Student: The target is the cellobiose-specific IIB component of a PTS system from the Terrabacteria group.

Target sequence: MKLLLACAAGMSTSILVKKINDAALDEGIEIAVQAVPVTEALEIGNAWDVVLLGPQVAFKLKQFQETLNVPVAVIPSMDYARGDGEAVLEFAHEMYNDSK

Starting nanobody, numbered sequentially along its chain: DVQLVESGGGSVQAGGSLRLSCAASGRNIRIDAAAWFRQAPGKEREFVVAIFLSEGKISYADSVKGRFTISVDNAKDTVYLQMNSLKPEDTAVYYCAATILNLATGIFSLYWGLGTQVTVSS

This is the structural model for those sequences.
């Protein structure tokens, strides 16, 4: 699964990417995760399997869903705030499986 | 792109030892976390051990605790698995997985190796 995160802030997103990768390593899941600014995510999102928006850019959701051909959702605010890599991985994996 | 290549597999008698290596190819990289998984014929892939270097945490499966040791040498970009007191039930294909930090971009990525066969004869 190729997971793209669209966020406004760099440092908190980098920690979340690390925690998603750590969760995938613990579970033996093959994943590619990258976080990019929201403007770049709109440009490249069709090359990914799932696009998740950080809560701070949730207002972009409709634009992404209208522009991209892949599943797009907003990361639940509590999972984002806690940096819960396991919860975000599960959320993304559910979206990926439902799109198949 | 980073590739993980396992080596050091082979056949040994029960009670023997092997050391597996997993070399990461790439420039400006650092291994941040690593794990070993194994898959025996007709069985699902199972967890063996993981090391999370930034947390200073190592977790072993109960079946290998005290017999297996994971280590990482970032000077050589290599993950090791020292396997002692080997048993026939340790027979499997062993897979390396690692989270690699690209030092130039700050991006973490997870990679998997292709596996190496370990066979333990009774």
């Amino acid at each position: 699964m190729k997971l793209l995160l669209a966020c406004a802030a760099g440092m908190s997103t980098s920690i979340l990417v690390k925690k998603i990768n750590d969760a995938a390593l613990d579970e033996g899941i093959e994943i590619a995760v990258q976080a990019v600014p929201v403007t770049e995510a709109l440009e490249i999102g069709n090359a990914w399997d799932v696009v998740l928006l950080g809560p701070q850019v949730a207002f972009k959701l409709k634009q992404f869903q209208e522009t991209l051909n892949v599943p797009v959702a907003v990361i639940p605010s509590m999972d984002y705030a806690r940096g819960d890599g396991e919860a975000v991985l599960e959320f993304a994996h559910e979206m990926y499986n439902d799109s198949k | 792109d980073v590739q993980l290549v396992e080596s050091g597999g082979g056949s040994v008698q029960a009670g023997g030892s092997l050391r597996l290596s997993c070399a990461a190819s790439g420039r400006n990289i650092r291994i941040d976390a690593a794990a070993w998984f194994r898959q025996a014929p007709g069985k699902e892939r199972e967890f063996v051990v993981a090391i999370f270097l930034s947390e200073g945490k190592i977790s072993y499966a109960d079946s290998v605790k005290g017999r297996f040791t994971i280590s990482v040498d970032n000077a050589k970009d290599t993950v090791y698995l020292q396997m002692n007191s080997l048993k026939p039930e340790d027979t499997a294909v062993y897979y390396c997985a690692a989270t690699i930090l690209n030092l130039a971009t700050g991006i973490f990525s997870l990679y998997w190796g292709l596996g190496t066969q370990v066979t333990v004869s009774s």

Tutor: Every structure and outcome here comes from computing and comparing models of the complex, with nothing measured.

Student: The first swap is Thr99Val in the binder's CDR3, where threonine only grazes the target's Asn21, Asp22 and Leu25. What is the expected effect on binding?

Tutor: It is likely much improved over the start. Valine packs against Asn21 and Leu25, though the binder's Ser54 loses its hydrogen bond to target Lys18. Trading a hydroxyl for a methyl at nearly the same size probably gives the greasy Leu25 a more suitable neighbour. This variant becomes the working design.

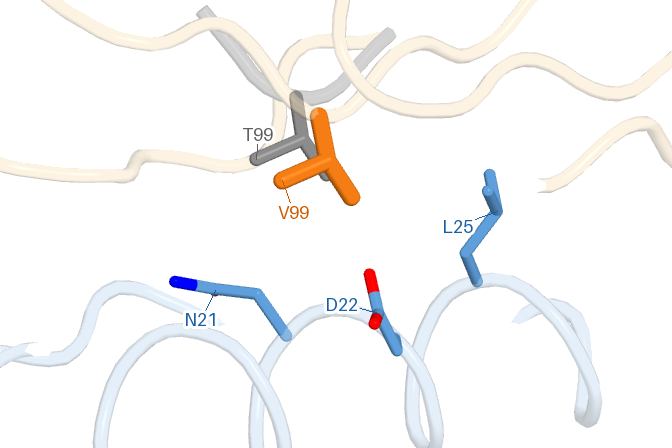
Thr99Val, with the old side chain in gray, the new one in orange, and target residues Asn21, Asp22 and Leu25 in blue. Here and below, any dashes link polar atoms that lie close in one sampled model; a bond that most other predictions lack is treated as absent in the text.

Student: Leu110 in CDR3 rests against the target's Asn21, Ala24 and Leu25. Is complex formation favoured or disfavoured by Leu110His?

Tutor: Strongly disfavoured, in the prediction. No reliable bound arrangement emerges, so there are no new contacts to read. A flat, polar ring may be a poor match for the nonpolar patch formed by Ala24 and Leu25.

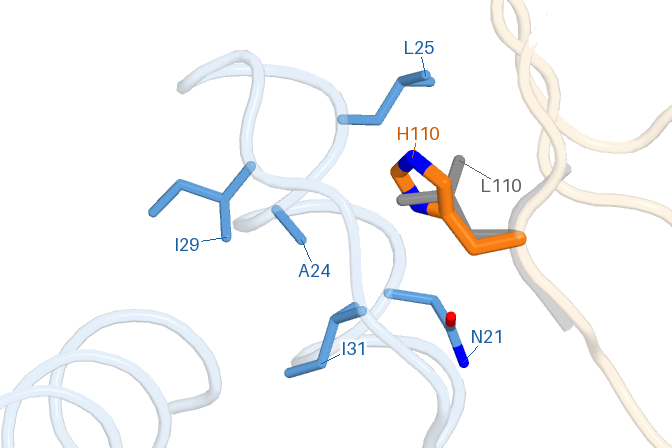
Leu110His with target residues Asn21, Ala24, Leu25, Ile29 and Ile31.

Student: Ala35 in CDR1 sits against target Leu25. What does Ala35Tyr do to binding?

Tutor: It is predicted to weaken binding greatly, and the binder can no longer be placed with confidence. Alanine's methyl already reaches Leu25, so there is probably no room for a tyrosine ring.

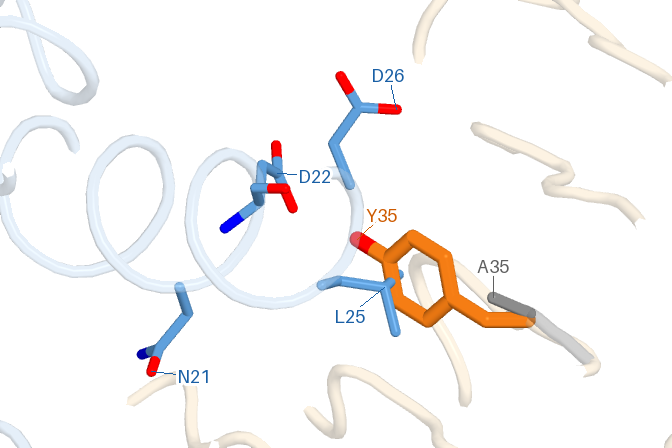
Ala35Tyr laid onto the earlier design's pose, with target residues Asn21, Asp22, Leu25 and Asp26.

Student: Its CDR1 neighbour Ala34 only brushes target Leu25. Is binding worse or better with Ala34Asp?

Tutor: Far worse, as modelled. Aspartate makes the same faint contact, so the contacts don't explain the drop. One possibility is that the larger, charged side chain lands in a cramped spot, away from water.

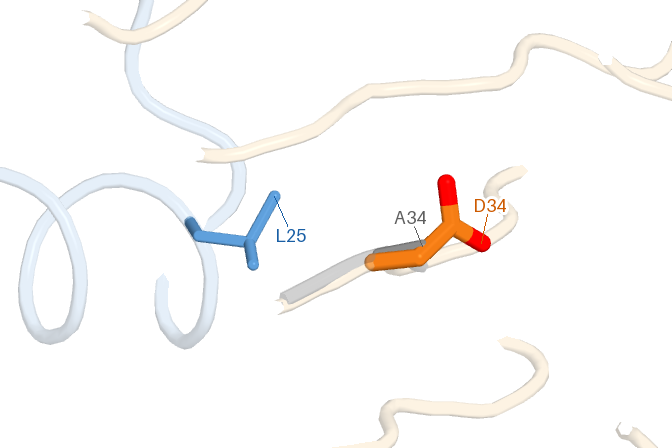
Ala34Asp with target residue Leu25.

Student: Gly106 in CDR3 lies just within reach of target Ser14. Is Gly106Asp likely to gain or lose affinity?

Tutor: It is expected to gain affinity. Aspartate still only skims Ser14, and no new contact accounts for the gain. Replacing a flexible glycine might steady the loop, but that is a guess. The working design now carries Thr99Val and Gly106Asp.

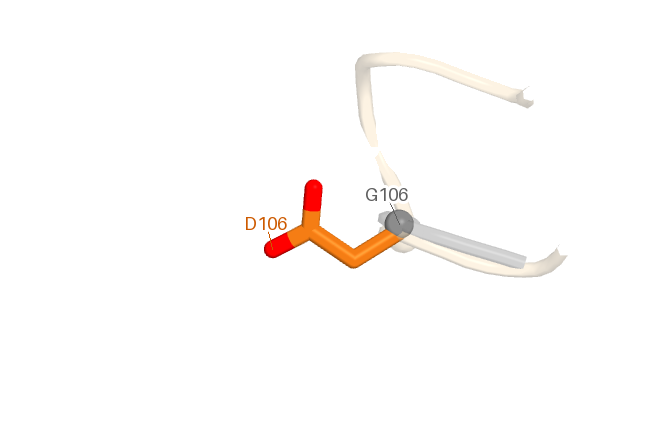
Gly106Asp, with no target residue close enough to be drawn.

Student: Ser109 in CDR3 has a glancing contact with target Asn21. How should Ser109Asp bind relative to the working design?

Tutor: Predicted binding is badly impaired. Aspartate makes only marginal contact with the target's Asn21 and Val33, which offers little explanation. The loop may need a small, neutral residue here to keep its shape.

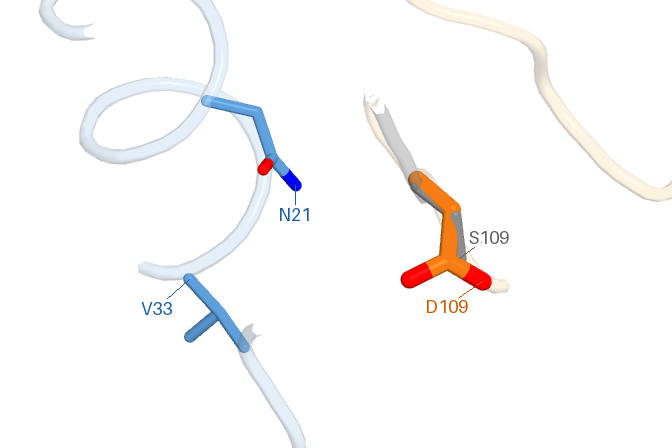
Ser109Asp with target residues Asn21 and Val33.

Student: Phe108 in CDR3 leans on target Lys18, and its backbone forms a hydrogen bond with target Asn21. Does Phe108Gly favour or disfavour the complex?

Tutor: The modelled complex is heavily disfavoured. The backbone bond survives, but the packing against Lys18 disappears, as does that of binder Trp112 against target Ile29. The ring probably matters because it covers the hydrocarbon stretch of the lysine side chain, and glycine may also loosen the loop.

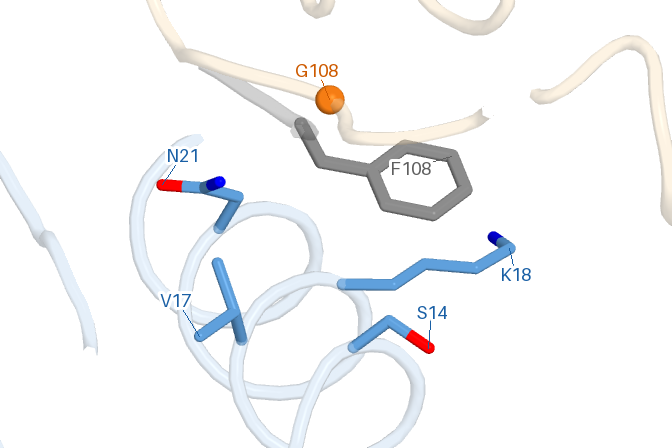
Phe108Gly with target residues Ser14, Val17, Lys18 and Asn21.

Student: Ala33 in CDR1 hardly reaches the target's Asp22 and Leu25. What does Ala33His do to binding?

Tutor: It weakens predicted binding. Yet histidine forms hydrogen bonds to the target's Asp22 and Asp26 and packs against Asp22 and Leu25. Elsewhere in the binder, Glu55 is no longer near the like charge of Asp22, and Phe37 gains packing against Leu25 while Phe52 loses it. Perhaps the new bonds fail to repay the cost of stripping water from polar groups and disturbing Phe52.

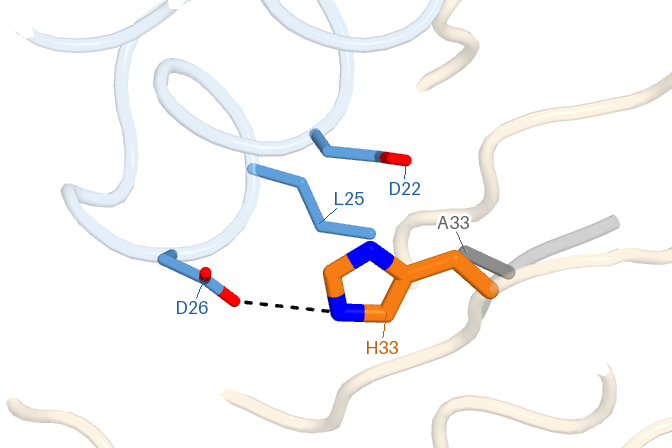
Ala33His with target residues Asp22, Leu25 and Asp26.

Student: Leu110Ile puts an isomer in place of the binder leucine that meets the target's Asn21, Ala24 and Leu25. Is binding worse or better?

Tutor: It is computed to be far worse, with no dependable placement on the target. Isoleucine is just as greasy but branches closer to the backbone, which suggests that this site needs leucine's shape as well as its nonpolar character.

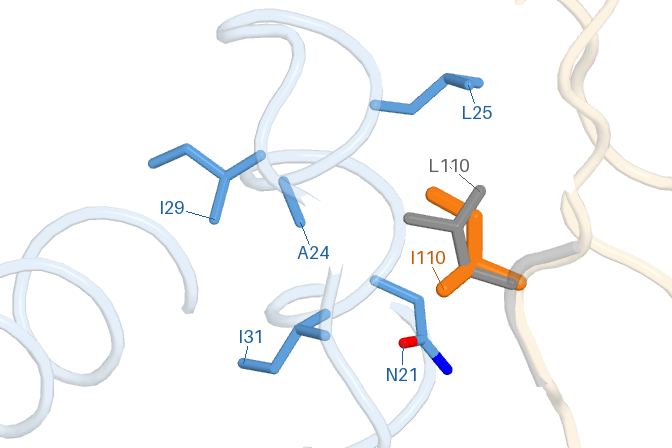
Leu110Ile with target residues Asn21, Ala24, Leu25, Ile29 and Ile31.

Student: Ala98 in CDR3 makes scant contact with target Leu25. Would Ala98Leu gain or lose affinity?

Tutor: A large loss is expected. Despite its length, leucine engages Leu25 no more than alanine does, so the contacts leave this unexplained. The extra bulk might crowd the binder's own structure at the base of the loop.

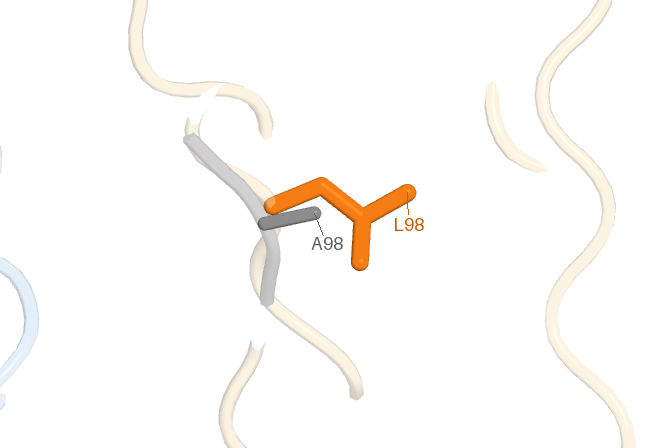
Ala98Leu, with no target residue near enough to be shown.

Student: Leu110Phe puts an aromatic ring where the CDR3 leucine lies against the target's Asn21, Ala24 and Leu25. What is the expected outcome against the working design?

Tutor: Binding is likely much impaired, and the prediction settles on no trustworthy complex. Phenylalanine is nonpolar too, but its broad, rigid ring may not fit a space that suits leucine's forked tip.

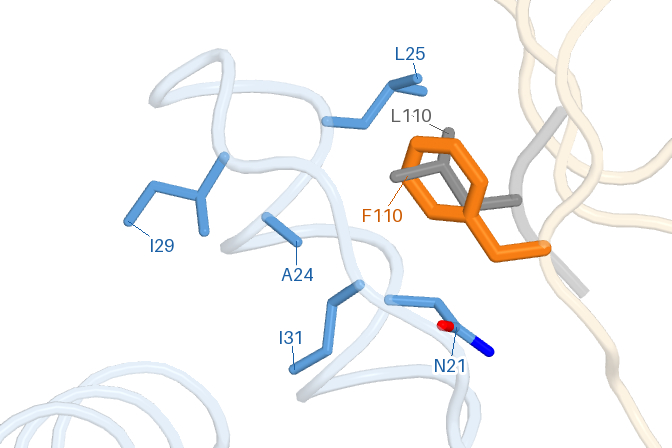
Leu110Phe with target residues Asn21, Ala24, Leu25, Ile29 and Ile31.

Student: Ser109Ile replaces the CDR3 serine that grazes target Asn21. Is complex formation favoured or disfavoured?

Tutor: It is predicted to be strongly disfavoured. Isoleucine also just grazes Asn21, so the interface shows no clear cause. Since a charged and a greasy replacement both fare badly, serine's small size or its hydroxyl may support the loop.

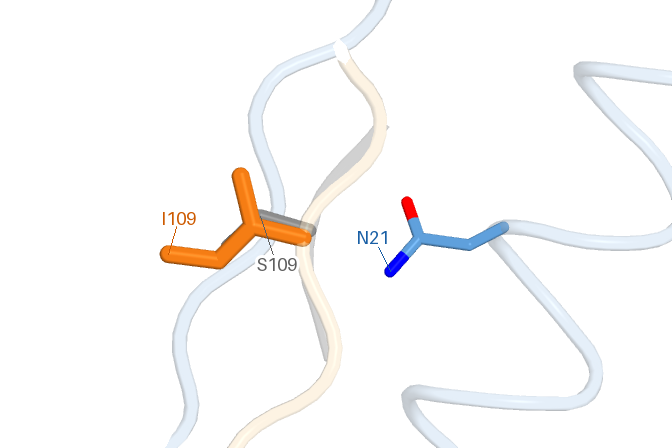
Ser109Ile with target residue Asn21.

Student: Ala97, at the start of CDR3, touches target Leu25 only lightly. What does Ala97Trp do to binding?

Tutor: It sharply weakens modelled binding and leaves the binder's position on the target uncertain. Tryptophan is the bulkiest side chain, and here it probably takes up room that the target helix or nearby binder residues need.

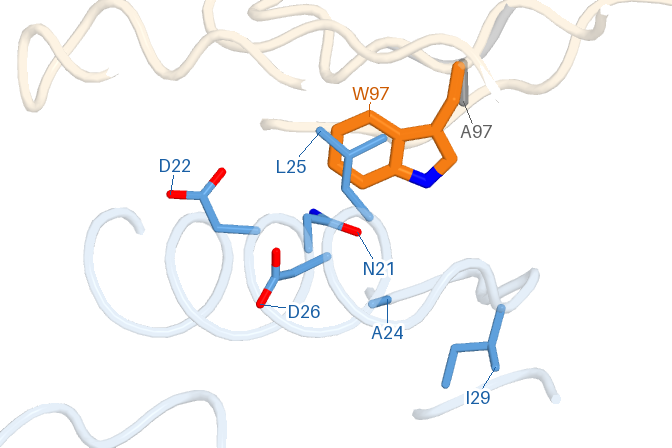
Ala97Trp laid onto the earlier design's pose, with target residues Asn21, Asp22, Ala24, Leu25, Asp26 and Ile29.

Student: Leu110Asp exchanges the CDR3 leucine packed against the target's Asn21, Ala24 and Leu25 for an acid. Is binding worse or better?

Tutor: Far worse, by prediction, with no convincing bound structure to inspect. Aspartate branches at the same point as leucine, but it would likely bury a charge against Ala24 and Leu25, whose side chains cannot compensate for the water it loses.

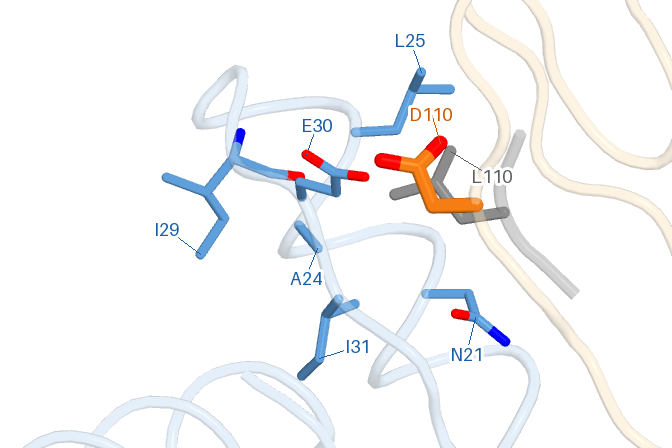
Leu110Asp laid onto the earlier design's pose, with target residues Asn21, Ala24, Leu25, Ile29, Glu30 and Ile31.

Student: Phe52 in CDR2 lies across the target's Asp22, Leu25 and Asp26. Is the Phe52Asn variant likely to gain or lose affinity?

Tutor: It is expected to lose a great deal. Asparagine forms a hydrogen bond to Asp22, and binder Ser54 recovers its bond to target Lys18, but all the packing that the ring supplied is gone. Such bonds compete with water, so they are probably a poor substitute for covering Leu25 and its neighbours.

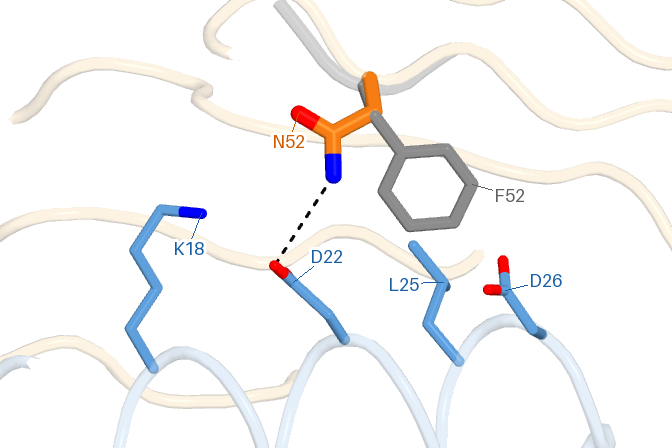
Phe52Asn with target residues Lys18, Asp22, Leu25 and Asp26.

Student: Ala34Met lengthens the CDR1 side chain that brushes target Leu25. How should this variant compare with the working design?

Tutor: Computed binding is severely impaired, and no reliable arrangement of the two proteins appears. Methionine is uncharged, yet it fares badly just as aspartate does. Size is the likelier common problem, perhaps because this position has little space within the binder's own fold.

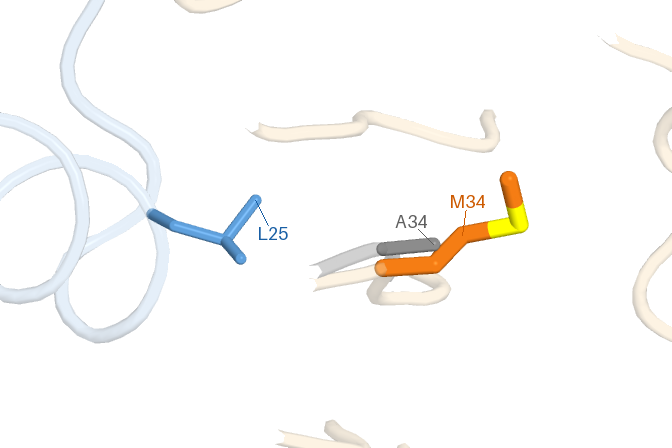
Ala34Met with target residue Leu25.

Student: Phe108His changes the CDR3 residue that covers target Lys18 and bonds through its backbone to target Asn21. Does the swap favour or disfavour the complex?

Tutor: Neither; predicted formation is about the same. Histidine keeps both the packing and the backbone bond. Binder Asp32 loses its salt bridge with Lys18 but also escapes the like charge of target Asp22, changes that may offset each other. Set beside the glycine result, this suggests that a ring matters here and can be somewhat polar. The working design keeps phenylalanine.

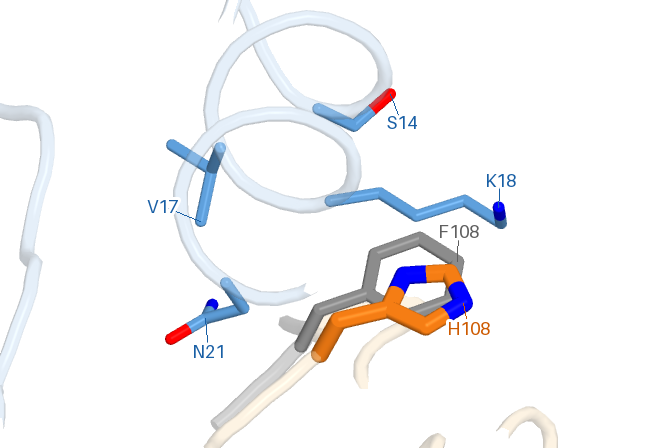
Phe108His with target residues Ser14, Val17, Lys18 and Asn21.

Student: Ala97Gly removes the CDR3 methyl at a position that just reaches target Leu25. What does that do to binding?

Tutor: It strengthens predicted binding. Glycine itself still has only faint contact with Leu25, but the binder's framework residue Trp112 now packs against that leucine. Removing the methyl may let the two settle closer, which would also fit the poor result with a bulky residue at position 97. Ala97Gly joins Thr99Val and Gly106Asp in the working design.

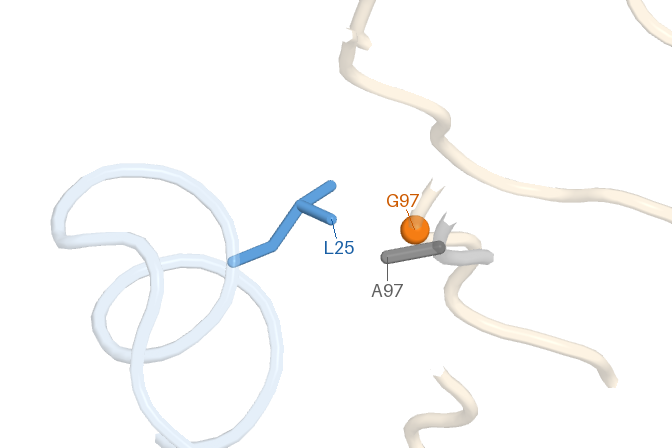
Ala97Gly with target residue Leu25.

Student: Phe52Trp enlarges the CDR2 ring that rests on the target's Asp22, Leu25 and Asp26. Is binding worse or better?

Tutor: Worse, as modelled. Tryptophan still packs against both aspartates but no longer against Leu25. Binder Arg45 gains a hydrogen bond to the backbone of target Gly28, and binder Ser54 gains one to target Lys18, while binder Glu55 loses a salt bridge with that lysine. Both replacements at position 52 give up packing on Leu25, which suggests that this contact is much of phenylalanine's value.

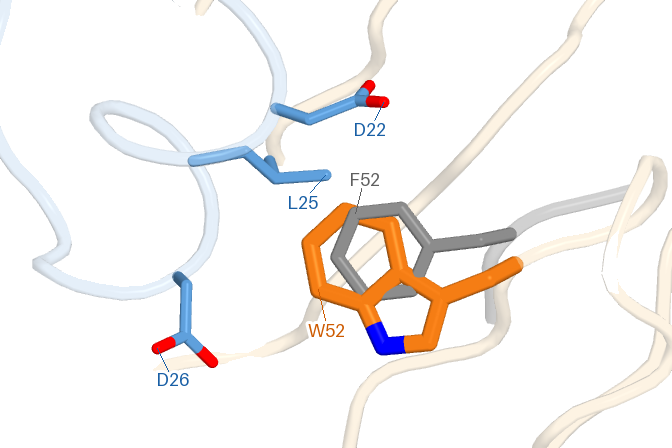
Phe52Trp with target residues Asp22, Leu25 and Asp26.

Student: Which design comes out best overall?

Tutor: The one carrying Ala97Gly, Thr99Val and Gly106Asp. It is predicted to bind far better than the starting nanobody, and its interface is modelled with confidence.

Final sequence: DVQLVESGGGSVQAGGSLRLSCAASGRNIRIDAAAWFRQAPGKEREFVVAIFLSEGKISYADSVKGRFTISVDNAKDTVYLQMNSLKPEDTAVYYCGAVILNLATDIFSLYWGLGTQVTVSS

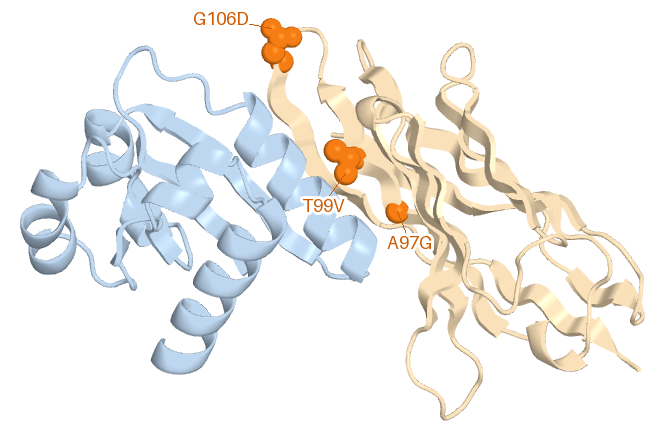
The whole final complex, with the target in pale blue, the binder in pale orange, and the changes Ala97Gly, Thr99Val and Gly106Asp as orange spheres.

Student: What does this target want from a binder?

Tutor: The predictions favour a close nonpolar fit around Leu25 on the target's helix. The binder's Ala35, Phe52, Val99, Leu110 and Trp112 all pack against it. Shape appears to count as much as greasiness: position 110 prefers leucine even to isoleucine, position 52 prefers phenylalanine to asparagine or tryptophan, and position 99 prefers valine to threonine.

On one side of that patch, the predictions favour a ring at binder position 108, either phenylalanine or histidine, lying on target Lys18 with its backbone bonded to target Asn21. The binder's Asp32 and Glu55 form salt bridges with the same lysine, though both sit near the like charge of target Asp22. On the other side, framework residues Phe37 and Trp112 together cover the target from Glu27 to Glu30. Aspartate is preferred to glycine at binder position 106, for reasons the contacts don't reveal.

The small binder residues around these contacts are best kept small, with glycine at 97, alanine at 33, 34, 35 and 98, and serine at 109. The predictions argue against adding bulk at those sites, putting an acid at 34, 109 or 110, or giving up Phe52's packing on target Leu25 in exchange for extra hydrogen bonds.